Minibinder design against a mycobacterial Mce-associated membrane protein

The target, an Mce-associated membrane protein from Mycobacteriaceae: MTIDSIDDTELVEVTADPETRSRKPWRWVAVVASAAAIGGGVFGFHEYSSVADELAALRRAESDRDAAAKLAKDYALKSLTYSFEDPDAFFRSVEGGVSQALKDKYVNATDILKGVMLQAQVTSTGEVLATDAVVQPGQVYQVVVSAAQTTRNLQNPKPRVSLILLQITVNKVGDGWQVSDIGPKTGR

The starting binder, 67 residues in three helices: ESEEEELLEELEEAIESPDDDAYGVAAIFQAFIWAMLHSTDPKSLKKLAKLVNKFFEKAKKKKKKKQ

In silico complex, binder last:
Amino acid sequence: MTIDSIDDTELVEVTADPETRSRKPWRWVAVVASAAAIGGGVFGFHEYSSVADELAALRRAESDRDAAAKLAKDYALKSLTYSFEDPDAFFRSVEGGVSQALKDKYVNATDILKGVMLQAQVTSTGEVLATDAVVQPGQVYQVVVSAAQTTRNLQNPKPRVSLILLQITVNKVGDGWQVSDIGPKTGR
Amino acid sequence: ESEEEELLEELEEAIESPDDDAYGVAAIFQAFIWAMLHSTDPKSLKKLAKLVNKFFEKAKKKKKKKQ
């Protein structure tokens, strides 16, 4: 029987439980503190995990851009390397690691290009000076390649060096990469 | 297709230039490669092939005179 000033309008038995001792507030403090610690830990882990995921995504994006630039550099060199002495080496080279559409374009053009290459005795080599890769939607990369092209022909056997800008489209397809387009750099 | 048209026009202007030294035969051939890859119009490709052949014959003639 409590002689405390507690209002007994609802009768005394309302709070008479094994936990009505003066230590009851301490037990609630422990429960609240434990819940706050668990909630804070879950929240902190969620925020850390979110930041870590974002950082990993940024690192993957940078790694993918670098891979696209390297592939475009290597392909630019292949595309600028040809000789009338072995025209088929050029076509084999530029048809590797490309989309089926781009391969078909080269295959369709081979007879005409080979004929002109042989007639004019054209040679070309290239040196890549710089690359700049820009990501586009759908894991597509537009890579601008600055290169020096050294050319010769039957009419002009002394080498001539020209500065050339290429735009190469590179796609990430699954775990692999392929070139889907090559041409002169437009103003875009 | 406007980009393709610009490329074909630039190549045609280079081929018809009176100064062969400004455009060298291999520079024309590189542009020709790209035009062949991007054009879908057979008439434009035939015209371009004729212009390229004419350019190579013109370059042969110019080199022969320099000897």
């Amino acid at each position: 029987m409590t002689i405390d000033s507690i209002d007994d309008t609802e009768l005394v038995e309302v709070t008479a439980d094994p936990e009505t001792r003066s230590r009851k507030p301490w037990r609630w403090v422990a429960v609240v503190a434990s819940a706050a610690a668990i909630g804070g830990g879950v929240f902190g882990f969620h925020e850390y995990s979110s930041v870590a995921d974002e950082l990993a995504a940024l690192r993957r994006a940078e790694s993918d851009r670098d891979a696209a630039a390297k592939l475009a550099k290597d392909y630019a060199l292949k595309s600028l390397t040809y000789s009338f002495e072995d025209p088929d080496a050029f076509f084999r080279s530029v048809e590797g690691g490309v989309s089926q559409a781009l391969k078909d374009k080269y295959v369709n053009a081979t007879d005409i290009l080979k004929g002109v290459m042989l007639q004019a005795q054209v040679t070309s080599t290239g040196e890549v000076l710089a690359t700049d890769a820009v990501v586009q939607p759908g894991q597509v990369y537009q890579v601008v390649v600055s290169a020096a092209q050294t050319t010769r022909n039957l009419q002009n056997p002394k080498p001539r060096v020209s500065l050339i800008l290429l735009q190469i489209t590179v796609n990430k397809v699954g775990d692999g990469w392929q070139v889907s387009d090559i041409g002169p750099k437009t103003g875009r | 297709e406007s980009e393709e048209e610009e490329l074909l026009e630039e190549l045609e202007e280079a081929i018809e230039s009176p100064d062969d030294d400004a455009y060298g035969v291999a520079a024309i051939f590189q542009a020709f490669i790209w035009a062949m890859l991007h054009s879908t119009d057979p008439k434009s490709l035939k015209k371009l092939a004729k212009l390229v052949n004419k350019f190579f014959e013109k370059a042969k003639k110019k080199k022969k005179k320099k000897q």

The site combines a largely hydrophobic helical surface of the target, including Ile112, Leu113 and Val116, with neighboring strands and loops. The binder's second helix lies across it, placing Phe29, Phe32, Ile33 and Met36 against the helical surface, Trp34 against target Leu166, Gly183 and Pro184, and His38 at target Asp181. The first and third helices touch the edges. All structures and binding effects here are predictions, and none is an experimental finding. Each variant is built on the best design so far, the working design. Mutations are always in the binder, and residues numbered above 67 belong to the target.

1. With F32Y and K63R, the binder is predicted to underperform the starting design. Phe32, in the second helix, packs against target Ile112, Leu113 and Val116, while Lys63, in the third, hydrogen-bonds to the backbone of Leu154 and Gln155. The variant has no reliable pose, so its contacts cannot be read. A hydroxyl may be unwelcome on that nonpolar patch, but the arginine could also be responsible.

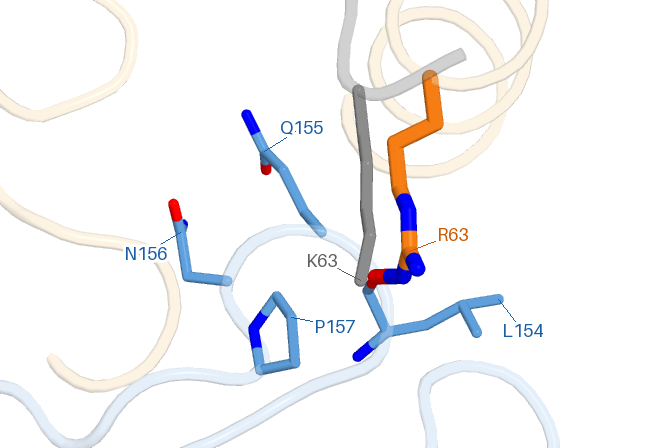
K63R near target Leu154, Gln155, Asn156 and Pro157, with the old side chain gray, the new one orange and the target's residues blue. Each close-up shows one of several predicted models, with close polar atoms joined by dashes; only those that persist from model to model count as bonds in the text.

2. A pass with D20E and F32Y seems to hurt predicted binding. Loop residue 20 only grazes the target as either acid. Tyr32 keeps target Leu113 but gives up the packing on Ile112 and Val116. Both variants carrying this tyrosine fall behind, which suggests that the patch prefers a nonpolar side chain, although F32Y is not tested alone.

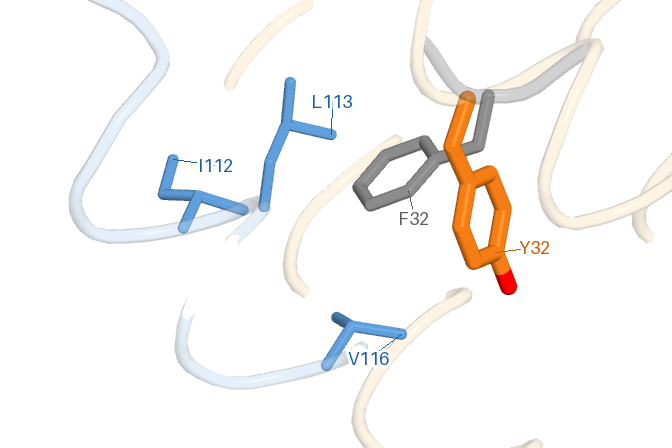
F32Y with target Ile112, Leu113 and Val116.

3. The E3L, F56N variant looks like a better binder in the prediction and becomes the working design. Locally, both mutations give something up: Leu3 only brushes target Thr186, where Glu3 packed, and Asn56 loses the phenylalanine's contacts with Val116, Ala120 and Gln155. However, the pose shifts. Binder Ala22, Tyr23 and Val25 now reach target Arg152, Arg160 and Ala120, respectively, while Phe29 leaves Val122 and Gln30 leaves Gln149. The gain probably comes from this reseating of the second helix, and I cannot assign it to either mutation.

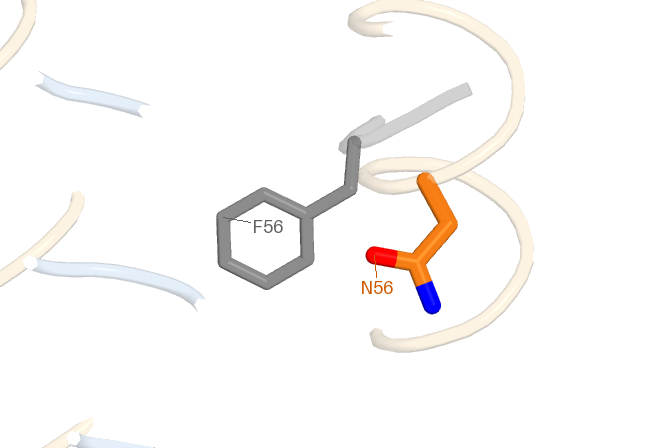
F56N, with the old binder laid onto the new pose and no target residue close enough to draw.

4. Modelling L7I with F55V suggests much poorer binding. In the first helix, Ile7 packs on target Pro184 just as leucine does. In the third, Phe55 rests on Val116 and Gln119, whereas the much shorter valine merely grazes Gln155. The salt bridge from binder Asp21 to target Arg160 also goes. Losing the aromatic ring is the likelier cause, and new packing by Phe32 does not make up for it.

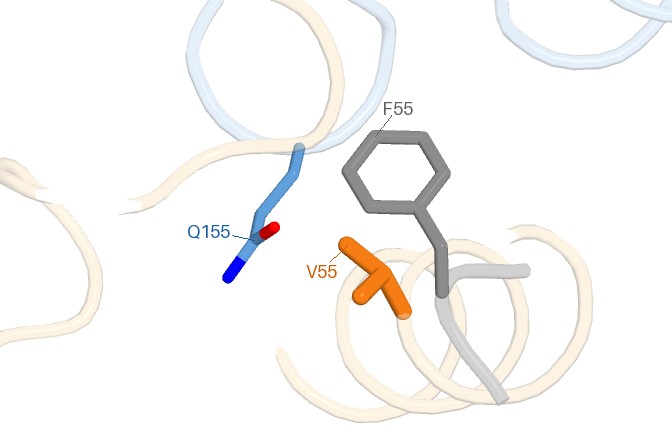
F55V with target Gln155, the old binder laid onto the new pose.

5. The binder with M36A and K65R is predicted to be comparable to the working design, which stays. Met36 spans target Ala109, Ile112 and Leu113, and alanine retains only Leu113. Position 65 makes no lasting contact either way. Binder Phe29, Gln30 and Phe55 pick up packing elsewhere, which may offset the missing methionine.

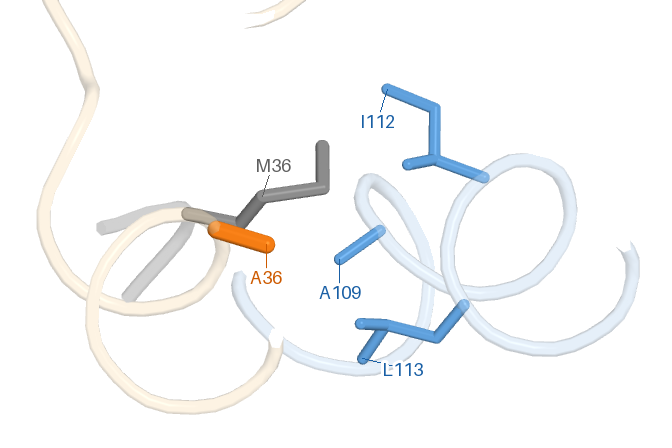
M36A with target Ala109, Ile112 and Leu113.

6. I'd call F29Y with Q30E a heavy loss for predicted binding. Phe29 sits among target Tyr82, Leu113, Val116 and Met117, and Gln30 hydrogen-bonds to Tyr82. No dependable pose emerges for the variant. Adding a hydroxyl and a charge side by side in the middle of the interface plausibly costs too much desolvation, though their shares cannot be separated.

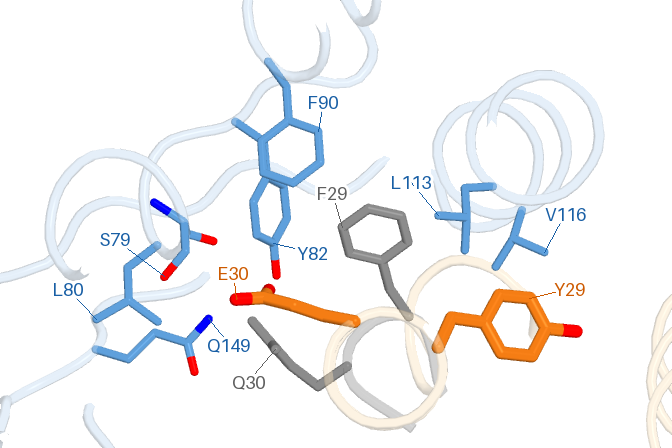
F29Y and Q30E laid onto the earlier pose, with target residues including Tyr82, Leu113, Val116 and Gln149.

7. Assessed with L7I and V25R, the binder is predicted to outperform the working design, and both mutations are carried forward. Ile7 again preserves the contact with target Pro184. Arg25 keeps the valine's packing on Ala120 and Val122, extends it to Asn153, and hydrogen-bonds to Gln155 and the backbone of Gln119 and Ala120. Arginine suits such a rim, since its aliphatic stem can pack while its guanidinium reaches carbonyl oxygens. It is the likely source of the gain.

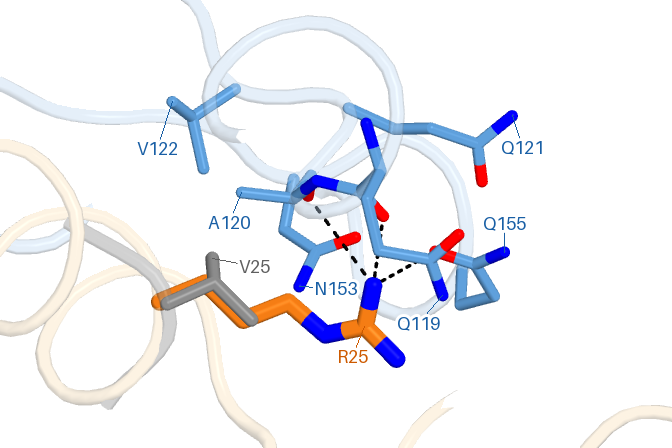
V25R with target Gln119, Ala120, Gln121, Val122, Asn153 and Gln155.

8. F32M with S39A seems neutral for predicted binding and is not kept. Phe32 now packs only on target Val116, and methionine holds that contact while adding Leu113. Loop residue 39 has no stable contact as serine or alanine. A flexible nonpolar side chain can apparently stand in for the ring in this setting.

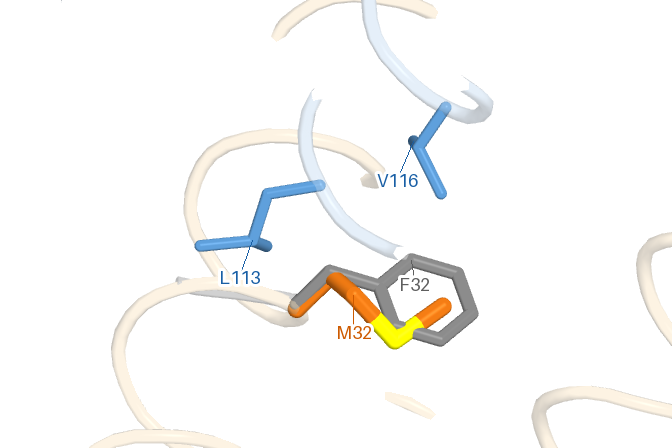
F32M with target Leu113 and Val116.

9. The F32M, M36A variant looks like a far worse binder in the model. Met32 reaches only target Val116, Ala36 lets go of Ala109 and Ile112, and binder Ala22 loses its seat on Thr151, Arg152 and Asn153. Each mutation appears earlier in a neutral pair, M36A on an older working design. These positions are a helical turn apart, so trimming both may leave too little bulk against the target helix.

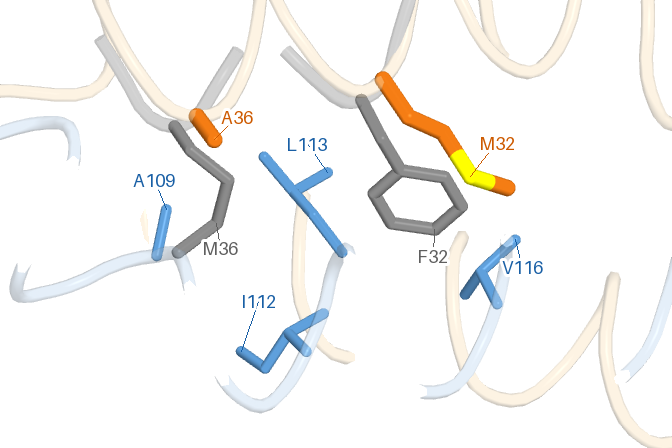
M36A and F32M with target Ala109, Ile112, Leu113 and Val116.

10. Modelling M36I with V52I points to poorer binding. Ile36 keeps target Ala109 and Leu113 but misses Ile112, consistent with the shorter reach of a branched side chain. Position 52, in the third helix, only skims Ile112 before and after. Since Ala36 also loses Ile112 in a neutral variant, that contact alone does not explain the result.

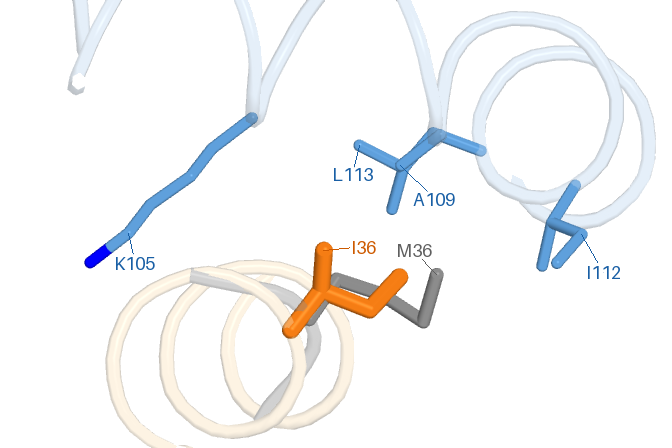
M36I with target Lys105, Ala109, Ile112 and Leu113.

11. The binder with E6M and H38Q is predicted to be much weaker than the working design. Glu6 lies loosely by target Thr186 and Arg188, and methionine makes no persistent contact there. His38 hydrogen-bonds to Asp181 and the Ile182 backbone, and glutamine, although polar, reproduces neither bond. Binder Arg25 also loses part of its hold. The histidine's geometry probably matters, but removing an acid near Arg188 may contribute.

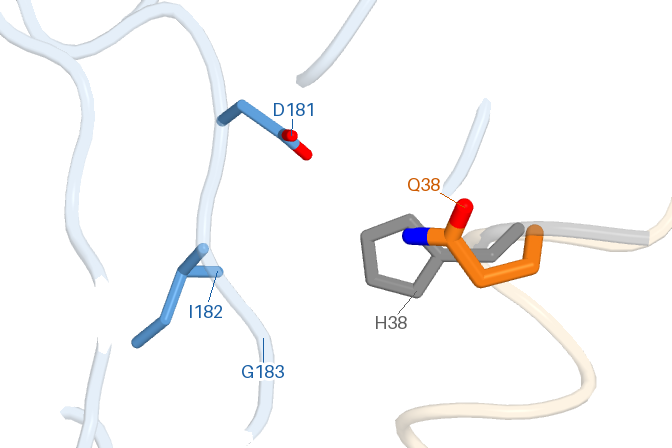
H38Q with target Asp181, Ile182 and Gly183.

12. I'd call A22P with L37A a large setback for predicted binding. The mutations sit at opposite ends of the second helix, where Ala22 packs on target Thr151, Arg152 and Asn153, and Leu37 on Leu102, Lys105 and Tyr106. The variant cannot be placed with confidence. Alanine would leave most of the leucine's space empty, a plausible cause, though the proline's part is unresolved here.

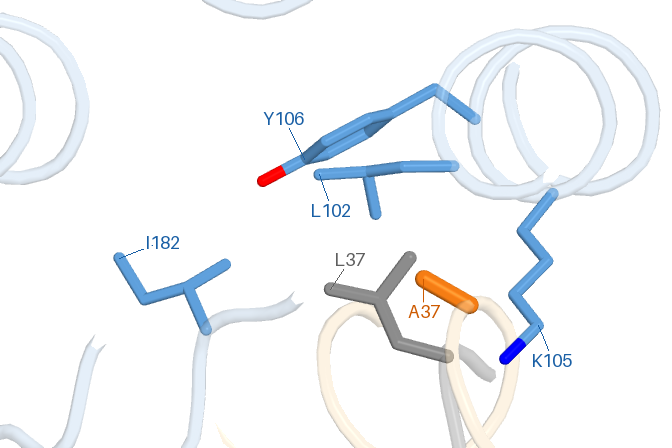
L37A laid onto the earlier pose, with target Leu102, Lys105, Tyr106 and Ile182.

13. With E6M and A22P, the binder is predicted to fall far short of the working design. Met6 packs on target Thr186, but Pro22 loses the alanine's contacts and the pose shifts. Binder Tyr23 leaves Arg160 and Ser162, and Arg25 loses its bond to the Ala120 backbone. The start of the second helix seems to come unseated, though either mutation could drive that.

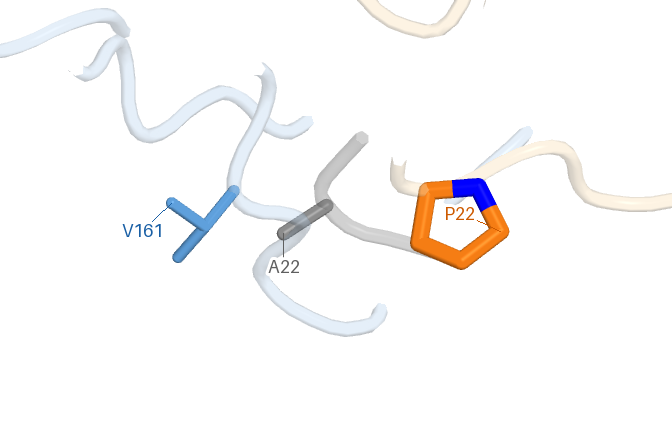
A22P with target Val161, the old binder laid onto the new pose.

14. A pass with F32M and V52I seems to hurt predicted binding. Met32 keeps target Val116, and Ile52 only grazes Ile112 and Val116, yet the pose moves and binder Ala22 comes away from Thr151, Arg152 and Asn153. Both variants containing V52I do worse, so the extra bulk may disturb how the helices sit together. The local contacts do not settle it.

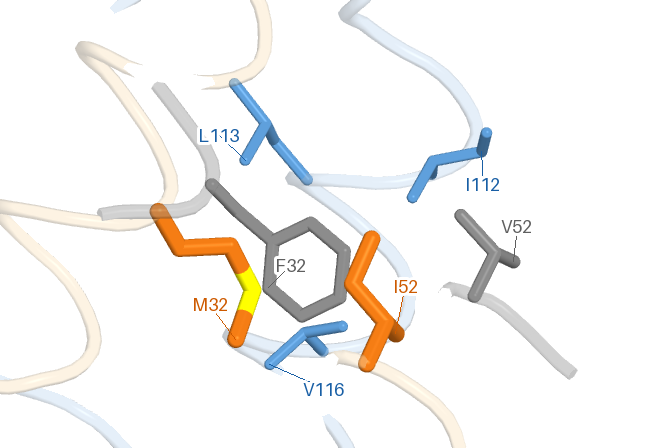
F32M and V52I with target Ile112, Leu113 and Val116.

15. The A22P, L45M variant looks neither better nor worse in predicted binding, so the working design stands. Pro22 trades the alanine's packing for glancing contact with target Asn156 and Arg160, and third-helix residue 45 has no steady contact either way. Binder Asp21, Tyr23 and Arg25 lose interactions while Phe29, Gln30 and Val52 gain some. Proline can thus be tolerated at this helix start, which casts more suspicion on its earlier partners, L37A and E6M.

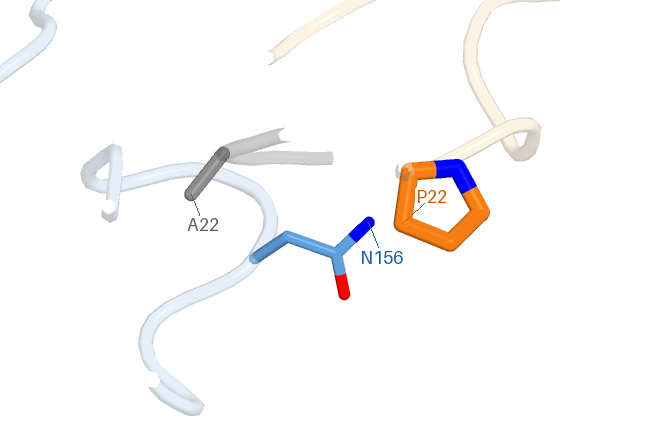
A22P with target Asn156, the old binder laid onto the new pose.

16. Modelling E6D with R25E suggests far poorer binding. The shorter Asp6 loses even the glutamate's light contact with the target. Glu25 hydrogen-bonds to Asn153 but forfeits the arginine's packing and its bonds to Gln119, Ala120 and Gln155. A carboxylate cannot donate hydrogen bonds to backbone carbonyls, so the charge reversal is the more persuasive explanation.

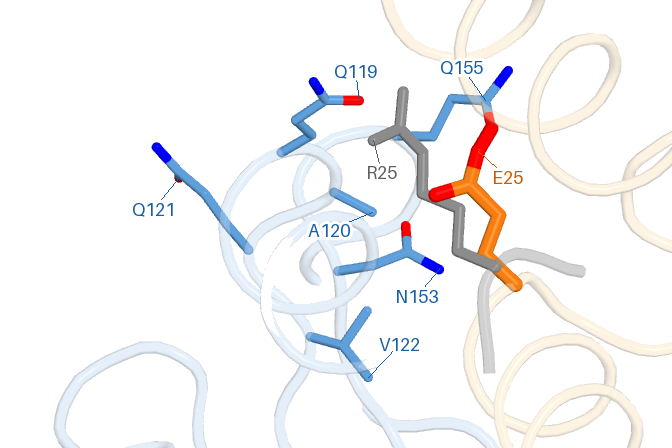
R25E with target Gln119, Ala120, Gln121, Val122, Asn153 and Gln155.

17. The binder with Q30E and H38Y is expected to be much weaker than the working design. Gln30 now lies loosely beside target Ser79, Leu80, Tyr82, Gln149 and Ile164, while His38 bonds to Asp181 and the Ile182 backbone. The variant yields no trustworthy pose. Tyrosine may be too long to recreate those bonds, and Glu30 would have no basic partner among those neighbors.

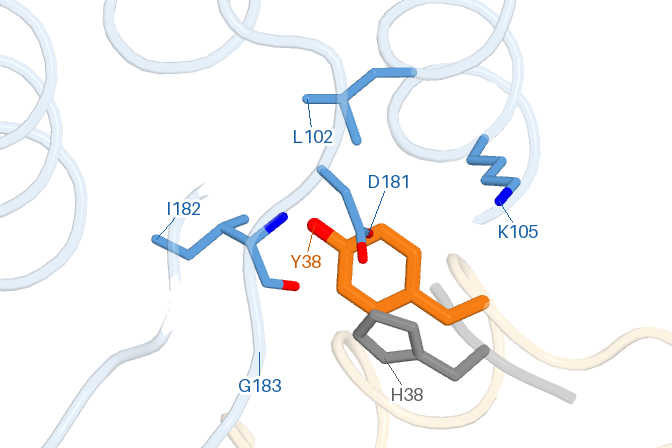
H38Y laid onto the earlier pose, with target Leu102, Lys105, Asp181, Ile182 and Gly183.

18. I'd call Q30W with M36D a severe loss for predicted binding. Again the pose is uncertain. Aspartate puts a charge where Met36 meets target Ala109, Ile112 and Leu113, and tryptophan may crowd the space that Gln30 lightly occupies. Either could account for the outcome.

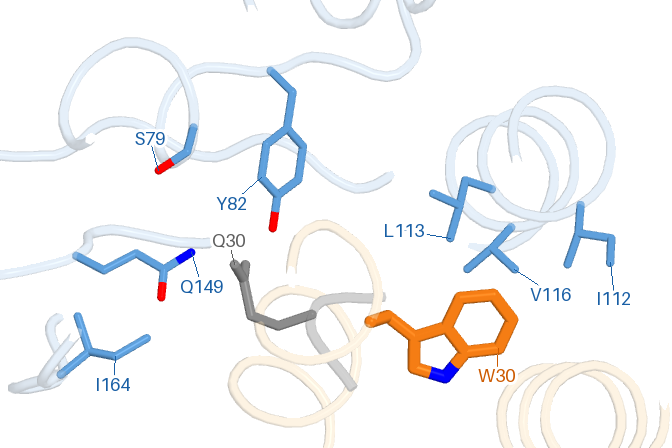
Q30W with target residues including Ser79, Tyr82, Gln149 and Ile164.

The best design overall is variant 7, carrying E3L, L7I, V25R and F56N. It is predicted to bind far better than the start, with a confidently modelled interface.

Its sequence: ESLEEEILEELEEAIESPDDDAYGRAAIFQAFIWAMLHSTDPKSLKKLAKLVNKFNEKAKKKKKKKQ

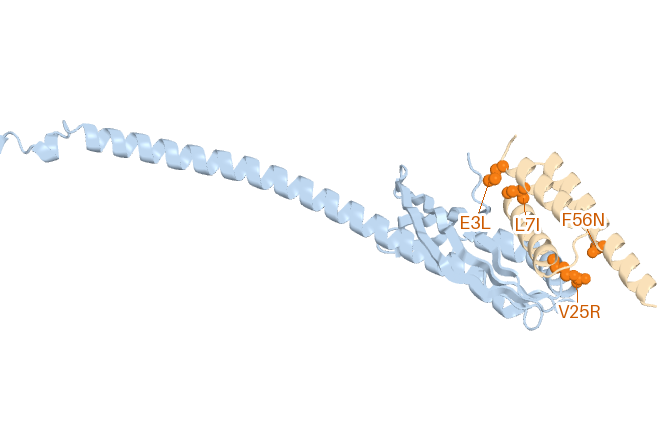
The final complex, with the target pale blue, the binder pale orange and the side chains that differ from the start as orange spheres.

The predictions favor a binder whose second helix presents a continuous nonpolar face. Phe29, Phe32, Ile33 and Met36 cover the target surface around Phe90, Ile112, Leu113 and Val116. Leu37 meets Leu102, Lys105 and Tyr106, Trp34 lies on Leu166 and Ile182 through Pro184, and Phe55 adds a ring over Val116 and Gln119. Methionine at 32 or alanine at 36 can be tolerated, but the two together fare badly.

At the edges, the predictions favor specific polar partners: arginine at 25 for the target backbone at Gln119 and Ala120, and histidine at 38 for Asp181 and Ile182. Binder Asp21 and Tyr23 engage target Arg160, with a small Ala22 against Thr151 through Asn153.

The changes to avoid, bearing in mind that all were tested in pairs, are tyrosine at 29 or 32, acids at 25, 30 or 36, and smaller side chains at 37 or 55. The predictions also disfavor extra bulk at 30 or 52, and the replacements tried for Glu6 and His38.